# Designing a minibinder for a Halococcus polyketide cyclase/dehydrase

The target is a polyketide cyclase/dehydrase from Halococcus.

Target sequence: MDFEYRVRVAAPATDVFSFVADPRNDRQWKDRVVAVDEFDGGMAVGARWTRVVRTAGGRSENVEECTRYEAPTTFGYRTVVGRTPVEVTYTLATCDGETVVIYTGSMAFRGRMRVLAPFVRGRIERGIGSSVDRLVERFEPTTADRTDAAVSSEPAV

Starting binder: SEEELIKLLKILYKLFKSLQKAPDSEKKEKAIKKAEKYSKIFEKKLEKRKNDDDDEFDDEIKEILEDFQEQLAGVKEKFEKELKEKQ

Predicted structure:
């Protein structure tokens, strides 16, 4: 089961990459992440961290391992311990002083879990969508520079 | 059983799809309320079902149900906002 998202972020690729490729920032933008532990800041292929996520049953921990690290263009990781394992790659390209971020992810189900795949796909896609929206917002100019008209539901009376 | 839970998930998603196709605001409101009722009944059934610490299937069902409830809440909020804008 594969996912792909493309977004434009109003910042240089070096800035976007530094933020995205540091799992200690995940709490600021990734859906349901409440903590990242056991990461010393040295990102490289084979580096590991523990990501704590909020779940319906409380909290769960996934151990992630870096699979690709090519600053400022490529960061990838995979779940090595945890539920609902994923493999993810972020690919960044510069466009007119901004960054196009391409998220690609894959997830496999085994045994009886495969019957849940259609429902899990929808959940994962919504989580990714929420996360990329927060990434875009993080690099937007201040609220005074953004128009609320694009998201406004202005009251009528 | 796991089969029963999957059947209930399919029913909930059929209700959600039907809600999105509701022809008017009265029918849409009724569909939202029905979906809320059924999701709460399902949630209570999951809570009463005793889990061992290794029941990954039930945990994933709980995640799917929570996601459904979030979607439904979002649809409800948008619907209520749209009603205000027509007043």
């Amino acid at each position: 089961m594969d996912f792909e998202y493309r977004v434009r972020v109003a910042a240089p690729a070096t800035d976007v990459f530094s933020f995205v490729a540091d799992p200690r920032n995940d709490r600021q933008w990734k859906d349901r992440v409440v903590a990242v532990d056991e990461f010393d800041g040295g990102m490289a292929v084979g580096a590991r961290w523990t990501r704590v996520v909020r779940t319906a049953g409380g909290r769960s921990e996934n151990v992630e391992e870096c699979t690709r690290y090519e600053a400022p263009t490529t960061f990838g990781y995979r779940t090595v311990v945890g539920r609902t394992p994923v493999e993810v790659t972020y690919t960044l390209a510069t466009c007119d002083g901004e960054t196009v971020v391409i998220y690609t992810g894959s997830m496999a189900f085994r045994g009886r879990m495969r019957v849940l795949a259609p429902f899990v796909r929808g959940r994962i896609e919504r989580g990714i969508g929420s996360s990329v929206d927060r990434l875009v917002e993080r690099f937007e100019p201040t609220t005074a520079d953004r128009t609320d008209a694009a998201v406004s539901s202005e009251p009528a009376v | 059983s796991e089969e029963e839970l999957i059947k209930l998930l399919k029913i909930l998603y059929k209700l959600f799809k039907s809600l999105q196709k509701a022809p008017d605001s009265e029918k849409k409101e009724k569909a939202i309320k029905k979906a809320e009722k059924y999701s709460k009944i399902f949630e209570k059934k999951l809570e009463k079902r005793k889990n061992d610490d290794d029941d990954e299937f039930d945990d994933e069902i709980k995640e799917i149900l929570e996601d459904f409830q979030e979607q439904l809440a979002g649809v409800k909020e948008k619907f209520e906002k749209e009603l205000k804008e027509k007043q």

All structures and binding outcomes here are computed predictions, and none comes from an experiment.

## Binder helices 1 and 2

Q: Binder Ala31, in helix 2, has no steady contact with the target. Is binding preserved, improved or reduced following A31F?

A: Predicted binding is preserved. Phe31 finds no lasting partner either, which probably explains why the added bulk matters little. The starting design remains the running best.

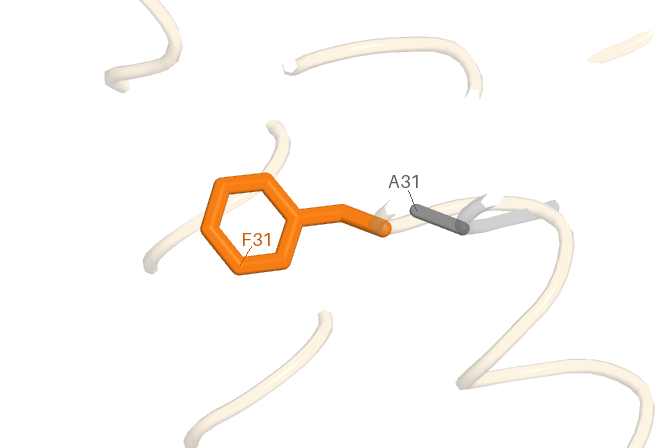
A31F, with the old side chain gray and the new one orange; target residues, blue in close-ups, are too distant to appear here. These views use one predicted model apiece and draw its polar contacts as dashes; the text counts only contacts that most of the models share.

Q: Binder Tyr13, in helix 1, rests against target Phe119. Does Y13F impair binding?

A: No, it improves predicted binding, and this variant becomes the running best. Phe13 keeps the contact and binder Lys10 joins it, while binder Glu66 and Glu70 lose their salt bridges to target Arg32. A ring without a polar hydroxyl may suit this oily spot better.

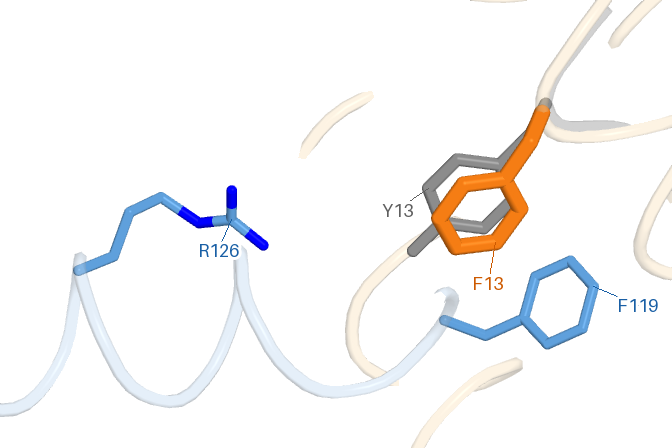
Y13F, shown with target Phe119 and Arg126.

## Binder helix 3 and its neighbours

Q: Binder Phe13 meets target Phe119. In binder helix 3, Glu60 lies against target Met113, Leu116 and Val120 and pairs with Arg123, while Asp67 touches target Arg123 and pairs with Arg126. Does F13Y/E60D/D67E tend to improve or spoil binding?

A: It spoils predicted binding badly and is dropped. Tyr13 still meets target Phe119, and Glu67 bridges to both arginines. Asp60 leaves target Val120 and Arg123 for Arg83, and binder Phe57 loses target Met113 and Val115. The restored hydroxyl and thinner nonpolar packing may both contribute, but their effects cannot be separated.

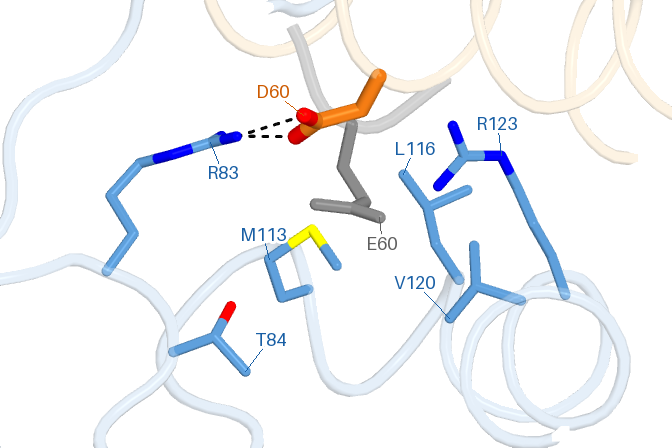
E60D, shown with target Arg83, Met113, Leu116, Val120 and Arg123.

Q: Binder Lys62, in helix 3, only grazes Ala56 in a target loop. Would the K62L variant lose grip on the target?

A: No, its modelled grip stays about the same. Leu62 sits more fully against that alanine, but so small a side chain probably offers little surface to bury. The swap is not kept.

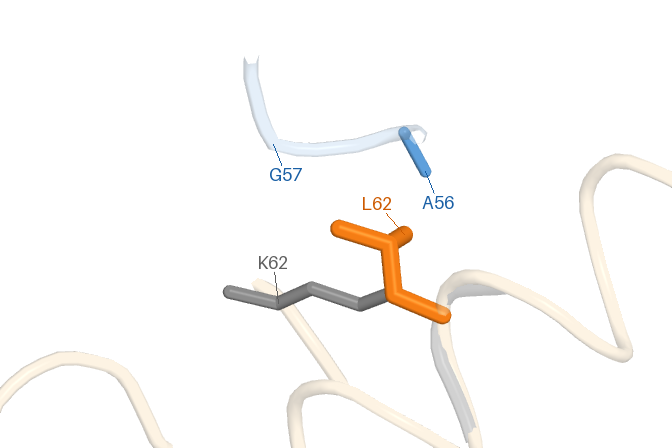
K62L, shown with target Ala56 and Gly57.

Q: In binder helix 3, Glu56 touches target Arg83 and Met113, Asp59 forms a salt bridge with target Arg83, and Ile61 leans on target Leu116. Does E56D/D59Q/I61M improve binding?

A: Yes, predicted binding improves, and all three swaps enter the running best. Asp56 keeps both neighbours and takes over the bridge to target Arg83, Gln59 lies along that arginine, and Met61 stays on target Leu116. Binder Arg49 also ends up near the like-charged target Arg112. A better-placed acid or methionine's flexible fit could explain the gain, though no swap can be credited alone.

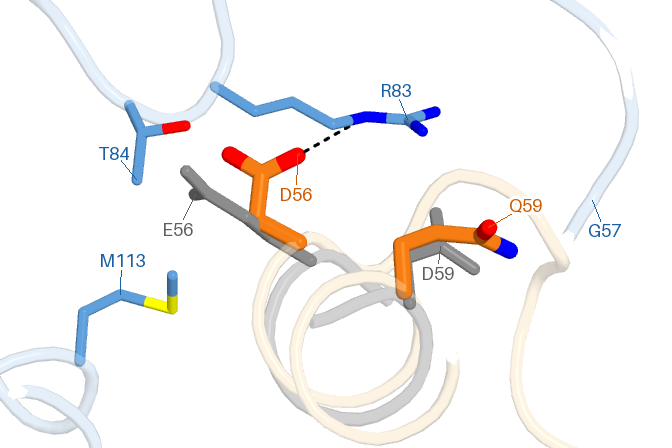
E56D/D59Q, shown with target Gly57, Arg83, Thr84 and Met113.

Q: Leu9 and Phe13 of binder helix 1 both touch target Phe119, and binder loop residue Asp55 pairs with target Arg112. Is L9W/F13M/D55S something I'd regret ordering?

A: Probably; computed binding gets much worse, so it is set aside. Trp9 still reaches target Phe119, but Met13 has no steady contact and Ser55 only brushes target Arg112. Binder Lys10, Phe57 and Ile64 lose target Phe119, Val115 and Val120, respectively. New polar contacts from helix 3 apparently cannot offset the disturbed packing.

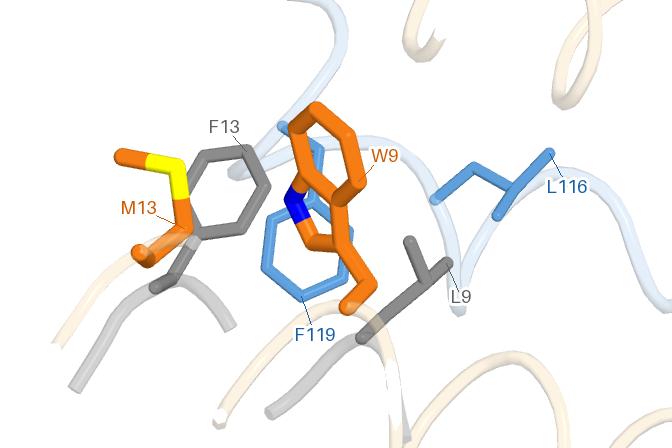
L9W/F13M, shown with target Leu116 and Phe119.

Q: In helix 3, binder Phe57 covers target Arg112, Met113, Val115 and Leu116. Binder Glu60 touches target Met113, Leu116 and Val120 and pairs with Arg123, while binder Ile64 meets target Leu116, Phe119 and Val120. Is binding preserved, improved or reduced following F57V/E60I/I64V?

A: Predicted binding is reduced, and the running best stands. Val57 loses target Val115, and Val64 loses target Leu116. Ile60 gains target Thr84 but gives up Val120 and Arg123, which now pairs with binder Glu63. The smaller valines may cover the nonpolar surface less well, although Ile60 could share the blame.

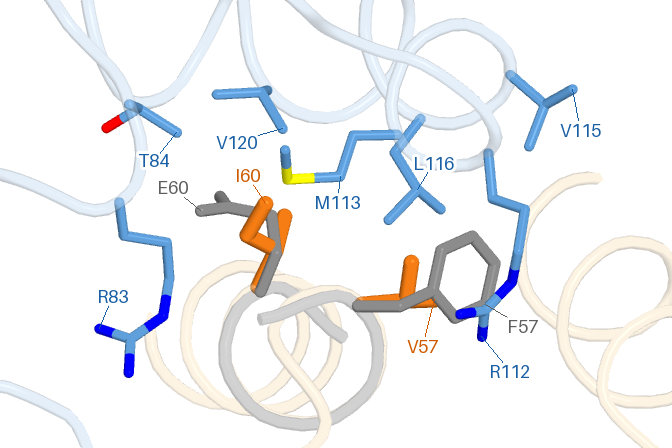
F57V/E60I, shown with target Thr84, Arg112, Met113, Val115, Leu116 and Val120.

Q: In the current running best, binder Lys62 still just skims target Ala56. Does K62L impair binding in this setting?

A: No; predicted binding is left intact. Leu62 again settles against the alanine with no clear benefit, suggesting that this contact adds little. Lysine stays.

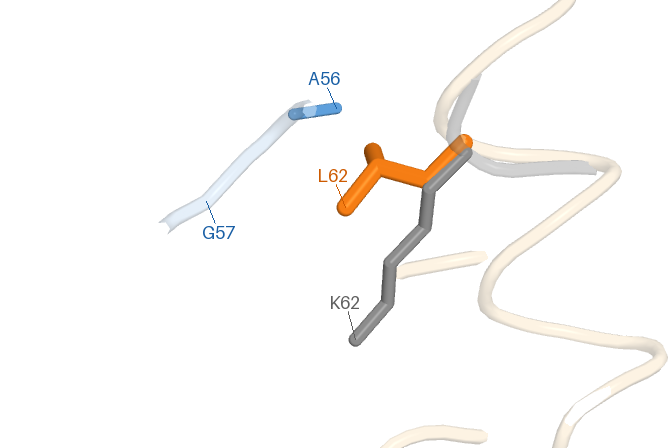
K62L in the updated binder, shown with target Ala56 and Gly57.

## Target Arg112 and Arg83

Q: Binder Asp55, in the loop before helix 3, forms a salt bridge with target Arg112. Does D55N tend to improve or spoil binding?

A: It seems to do neither in the predictions, and is not kept. Uncharged Asn55 has no steady target contact. The bridge is probably worth little, as is common where water competes for surface charges.

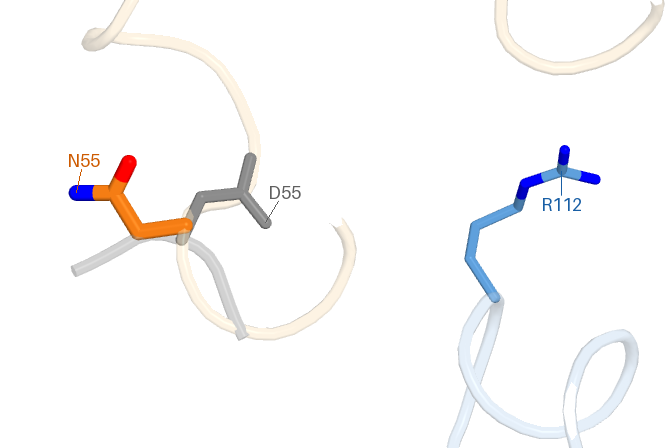
D55N, shown with target Arg112.

Q: Binder Gln59 lies along target Arg83. If the Q59D variant were made, would it lose grip?

A: No, its expected grip is about the same, and Gln59 stays. The restored aspartate hardly reaches the arginine. This suggests that the earlier gain owes more to E56D, I61M or both than to D59Q.

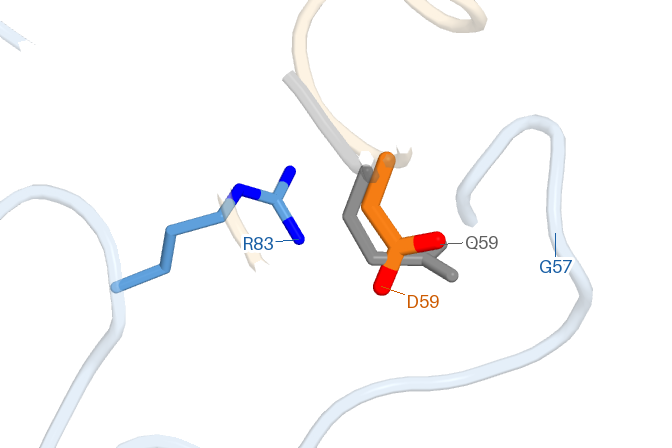
Q59D, shown with target Gly57 and Arg83.

## Around target Phe119

Q: Binder Phe13 sets its ring against target Phe119. Does F13L improve binding?

A: No, it makes predicted binding far worse and is discarded. Leu13 still touches the target ring, but binder Lys10, Phe57 and Ile64 lose target Phe119, Val115 and Val120, as in the Met13 variant. New salt bridges to target Arg83 and Arg54 do not rescue it. A broad aromatic side chain here may help seat both contacting helices.

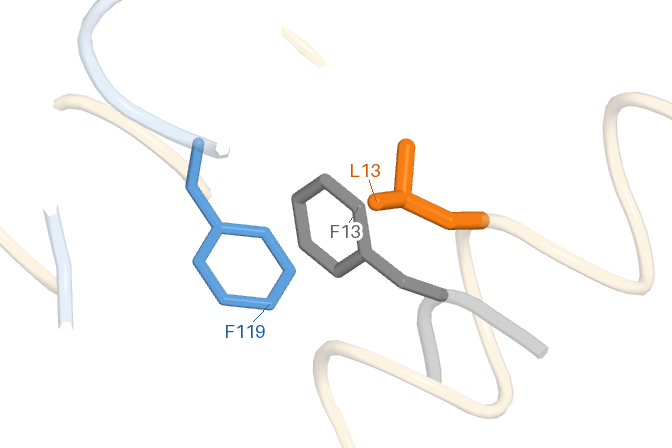
F13L, shown with target Phe119.

Q: Binder Leu9, a helical turn from Phe13, also presses on target Phe119. Would I regret ordering L9V?

A: Probably; modelled binding falls sharply, so Leu9 stays. Val9 keeps that contact and binder Gln71 gains a hydrogen bond to target Arg126, but binder Phe57 loses target Val115. These modest shifts do not fully explain the drop. Valine's shorter reach and poorer fit to helices are plausible causes.

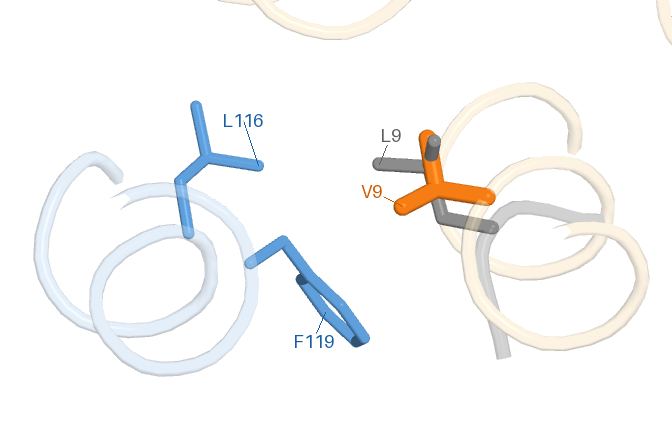
L9V, shown with target Leu116 and Phe119.

## The target's loops and nearby arginines

Q: Binder Lys62 grazes target Ala56. Binder Glu63 pairs with target Arg32, touches Thr55 and Ala56, and hydrogen-bonds to that alanine's backbone. Binder Lys86, at the end of helix 3, has no steady contact. Is binding preserved, improved or reduced following K62L/E63D/K86E?

A: Computed binding is preserved, and the running best is unchanged. Asp63 keeps the backbone bond and switches its bridge to target Arg83. Leu62 only brushes target Ala56 and Gly57, and Glu86 finds no partner. One arginine may be standing in for another.

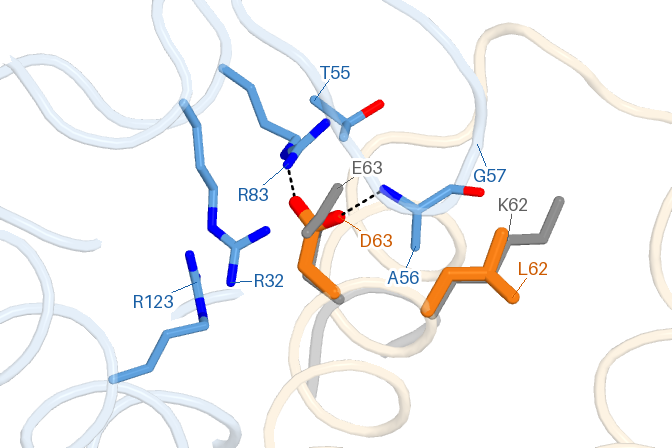
K62L/E63D, shown with target Arg32, Thr55, Ala56, Gly57 and Arg83.

Q: In the binder's loop, Arg49 sits near the like-charged target Arg112, while Asn51 makes no lasting contact. Binder Lys62 skims target Ala56. Does R49L/N51K/K62L impair binding?

A: No; predicted binding is left about as it was, and the swaps are not kept. Leu49 and Lys51 have no steady partners, and Leu62 rests on the alanine. Removing the close positive pair brings no evident gain, so its repulsion may be weak.

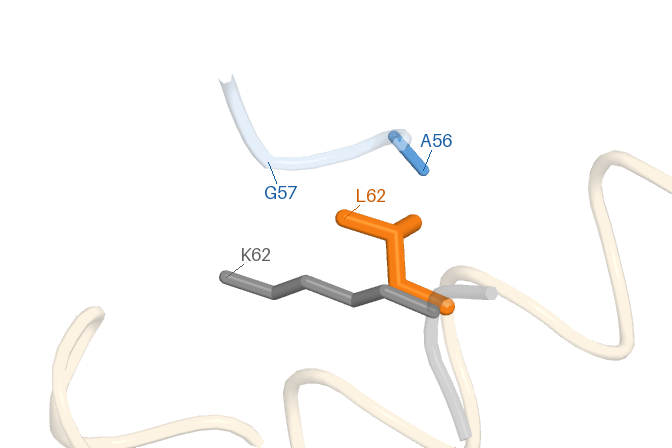
K62L from this variant, shown with target Ala56 and Gly57.

Q: Binder Glu2, at the start of helix 1, pairs with target Arg112. Does E2P tend to improve or spoil binding?

A: It is predicted to do neither, and Glu2 stays. Pro2 has no lasting contact, and binder Asp54 replaces Asp55 in bridging to that arginine. The nearby acids seem able to substitute for each other, and proline is often tolerated where a helix begins.

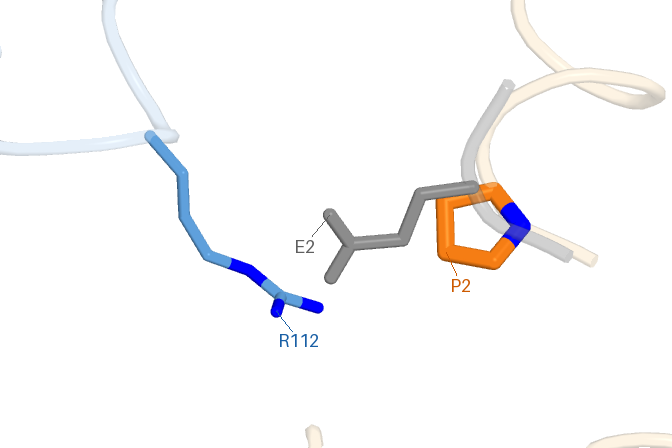
E2P, shown with target Arg112.

Q: Binder Glu3, in helix 1, has no steady contact. Binder Glu60 spans target Met113, Leu116, Val120 and Arg123, and binder Glu63 engages target Arg32, Thr55 and Ala56. Would E3K/E60M/E63D lose grip?

A: No, its modelled grip is much the same, and the running best stands. Lys3 stays free, Met60 meets target Phe109, Met113 and Leu116, and Asp63 pairs with target Arg123 while keeping its backbone bond. Binder Gln59 and Gln71 add hydrogen bonds to target Ala56 and Arg126, respectively. Met60 and Asp63 may be dividing Glu60's packing and charge roles between them.

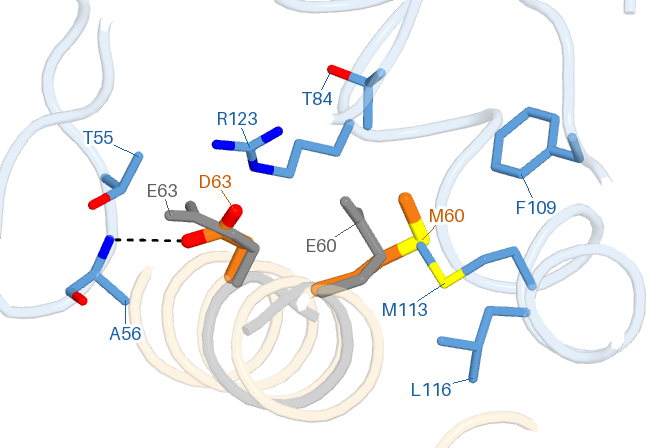
E60M/E63D, shown with target Ala56, Phe109, Met113, Leu116 and Arg123.

## The target's helical face

Q: Binder Phe57 lies across target Arg112, Met113, Val115 and Leu116. Does F57D improve binding?

A: No, predicted binding is far worse, and Phe57 stays. Asp57 bridges to target Arg112, which binder Asp55 releases, and keeps target Met113 but loses Val115 and Leu116. Binder Lys10 also leaves target Phe119. A charge pair apparently cannot replace a large ring covering nonpolar surface.

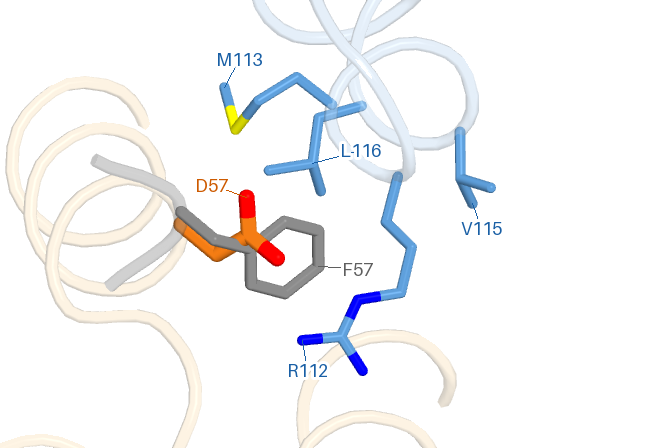
F57D, shown with target Arg112, Met113, Val115 and Leu116.

Q: Binder Leu9 and Phe13 touch target Phe119, and binder Ile64 meets target Leu116, Phe119 and Val120. Is L9V/F13I/I64V an order I'd regret?

A: Probably; computed binding gets much worse, and the variant is dropped. All three positions keep target Phe119. Val9 adds target Val115 and Leu116, Ile13 adds target Pro118, and Val64 loses target Val120. Binder Phe68 reaches target Phe119 as binder Lys10 leaves it. The smaller side chains may let the binder settle differently without fitting better, and L9V alone already carries a large predicted cost.

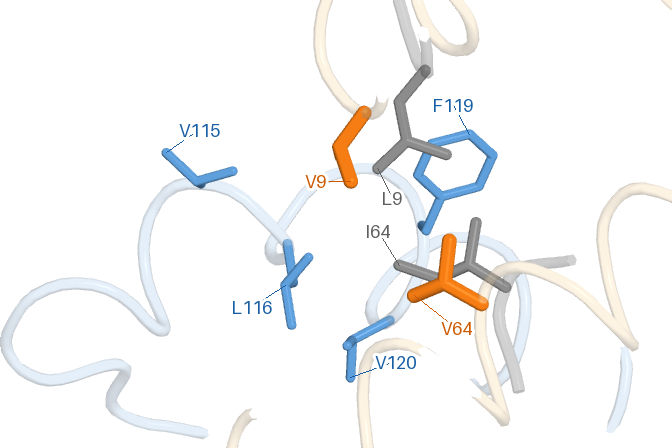
L9V/I64V, shown with target Val115, Leu116, Phe119 and Val120.

## The whole interface

The best design overall carries Y13F/E56D/D59Q/I61M and is predicted to bind better than the start, with a confidently modelled interface.

Final binder: SEEELIKLLKILFKLFKSLQKAPDSEKKEKAIKKAEKYSKIFEKKLEKRKNDDDDDFDQEMKEILEDFQEQLAGVKEKFEKELKEKQ

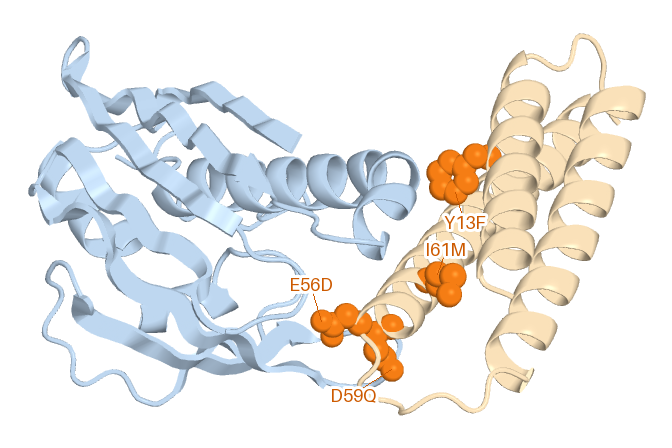
The final complex, with the target pale blue, the binder pale orange and the side chains changed by Y13F/E56D/D59Q/I61M as orange spheres.

The predictions favor a binder that closely covers the target's nonpolar helical patch of Met113, Val115, Leu116, Phe119 and Val120. At binder position 13, phenylalanine does better than tyrosine and far better than leucine. Leucine is strongly favored over valine at position 9, as is phenylalanine over aspartate at 57. Binder Met61 and Ile64 complete this surface, though both are varied only alongside other swaps.

Around the patch, the favored design offers acids to the target's arginines: binder Asp56 to Arg83, Glu60 to Arg123, Glu63 to Arg32 and Asp67 to Arg126. Some of these pairings can be rearranged, and either acid at binder position 63 keeps the bond to the backbone of target Ala56. Binder positions 2, 31, 55, 59 and 62 tolerate the single swaps tried, with no predicted gain.

The predictions argue against shrinking the binder's central nonpolar side chains, replacing its rings at 13 and 57, or trading packing for an extra salt bridge.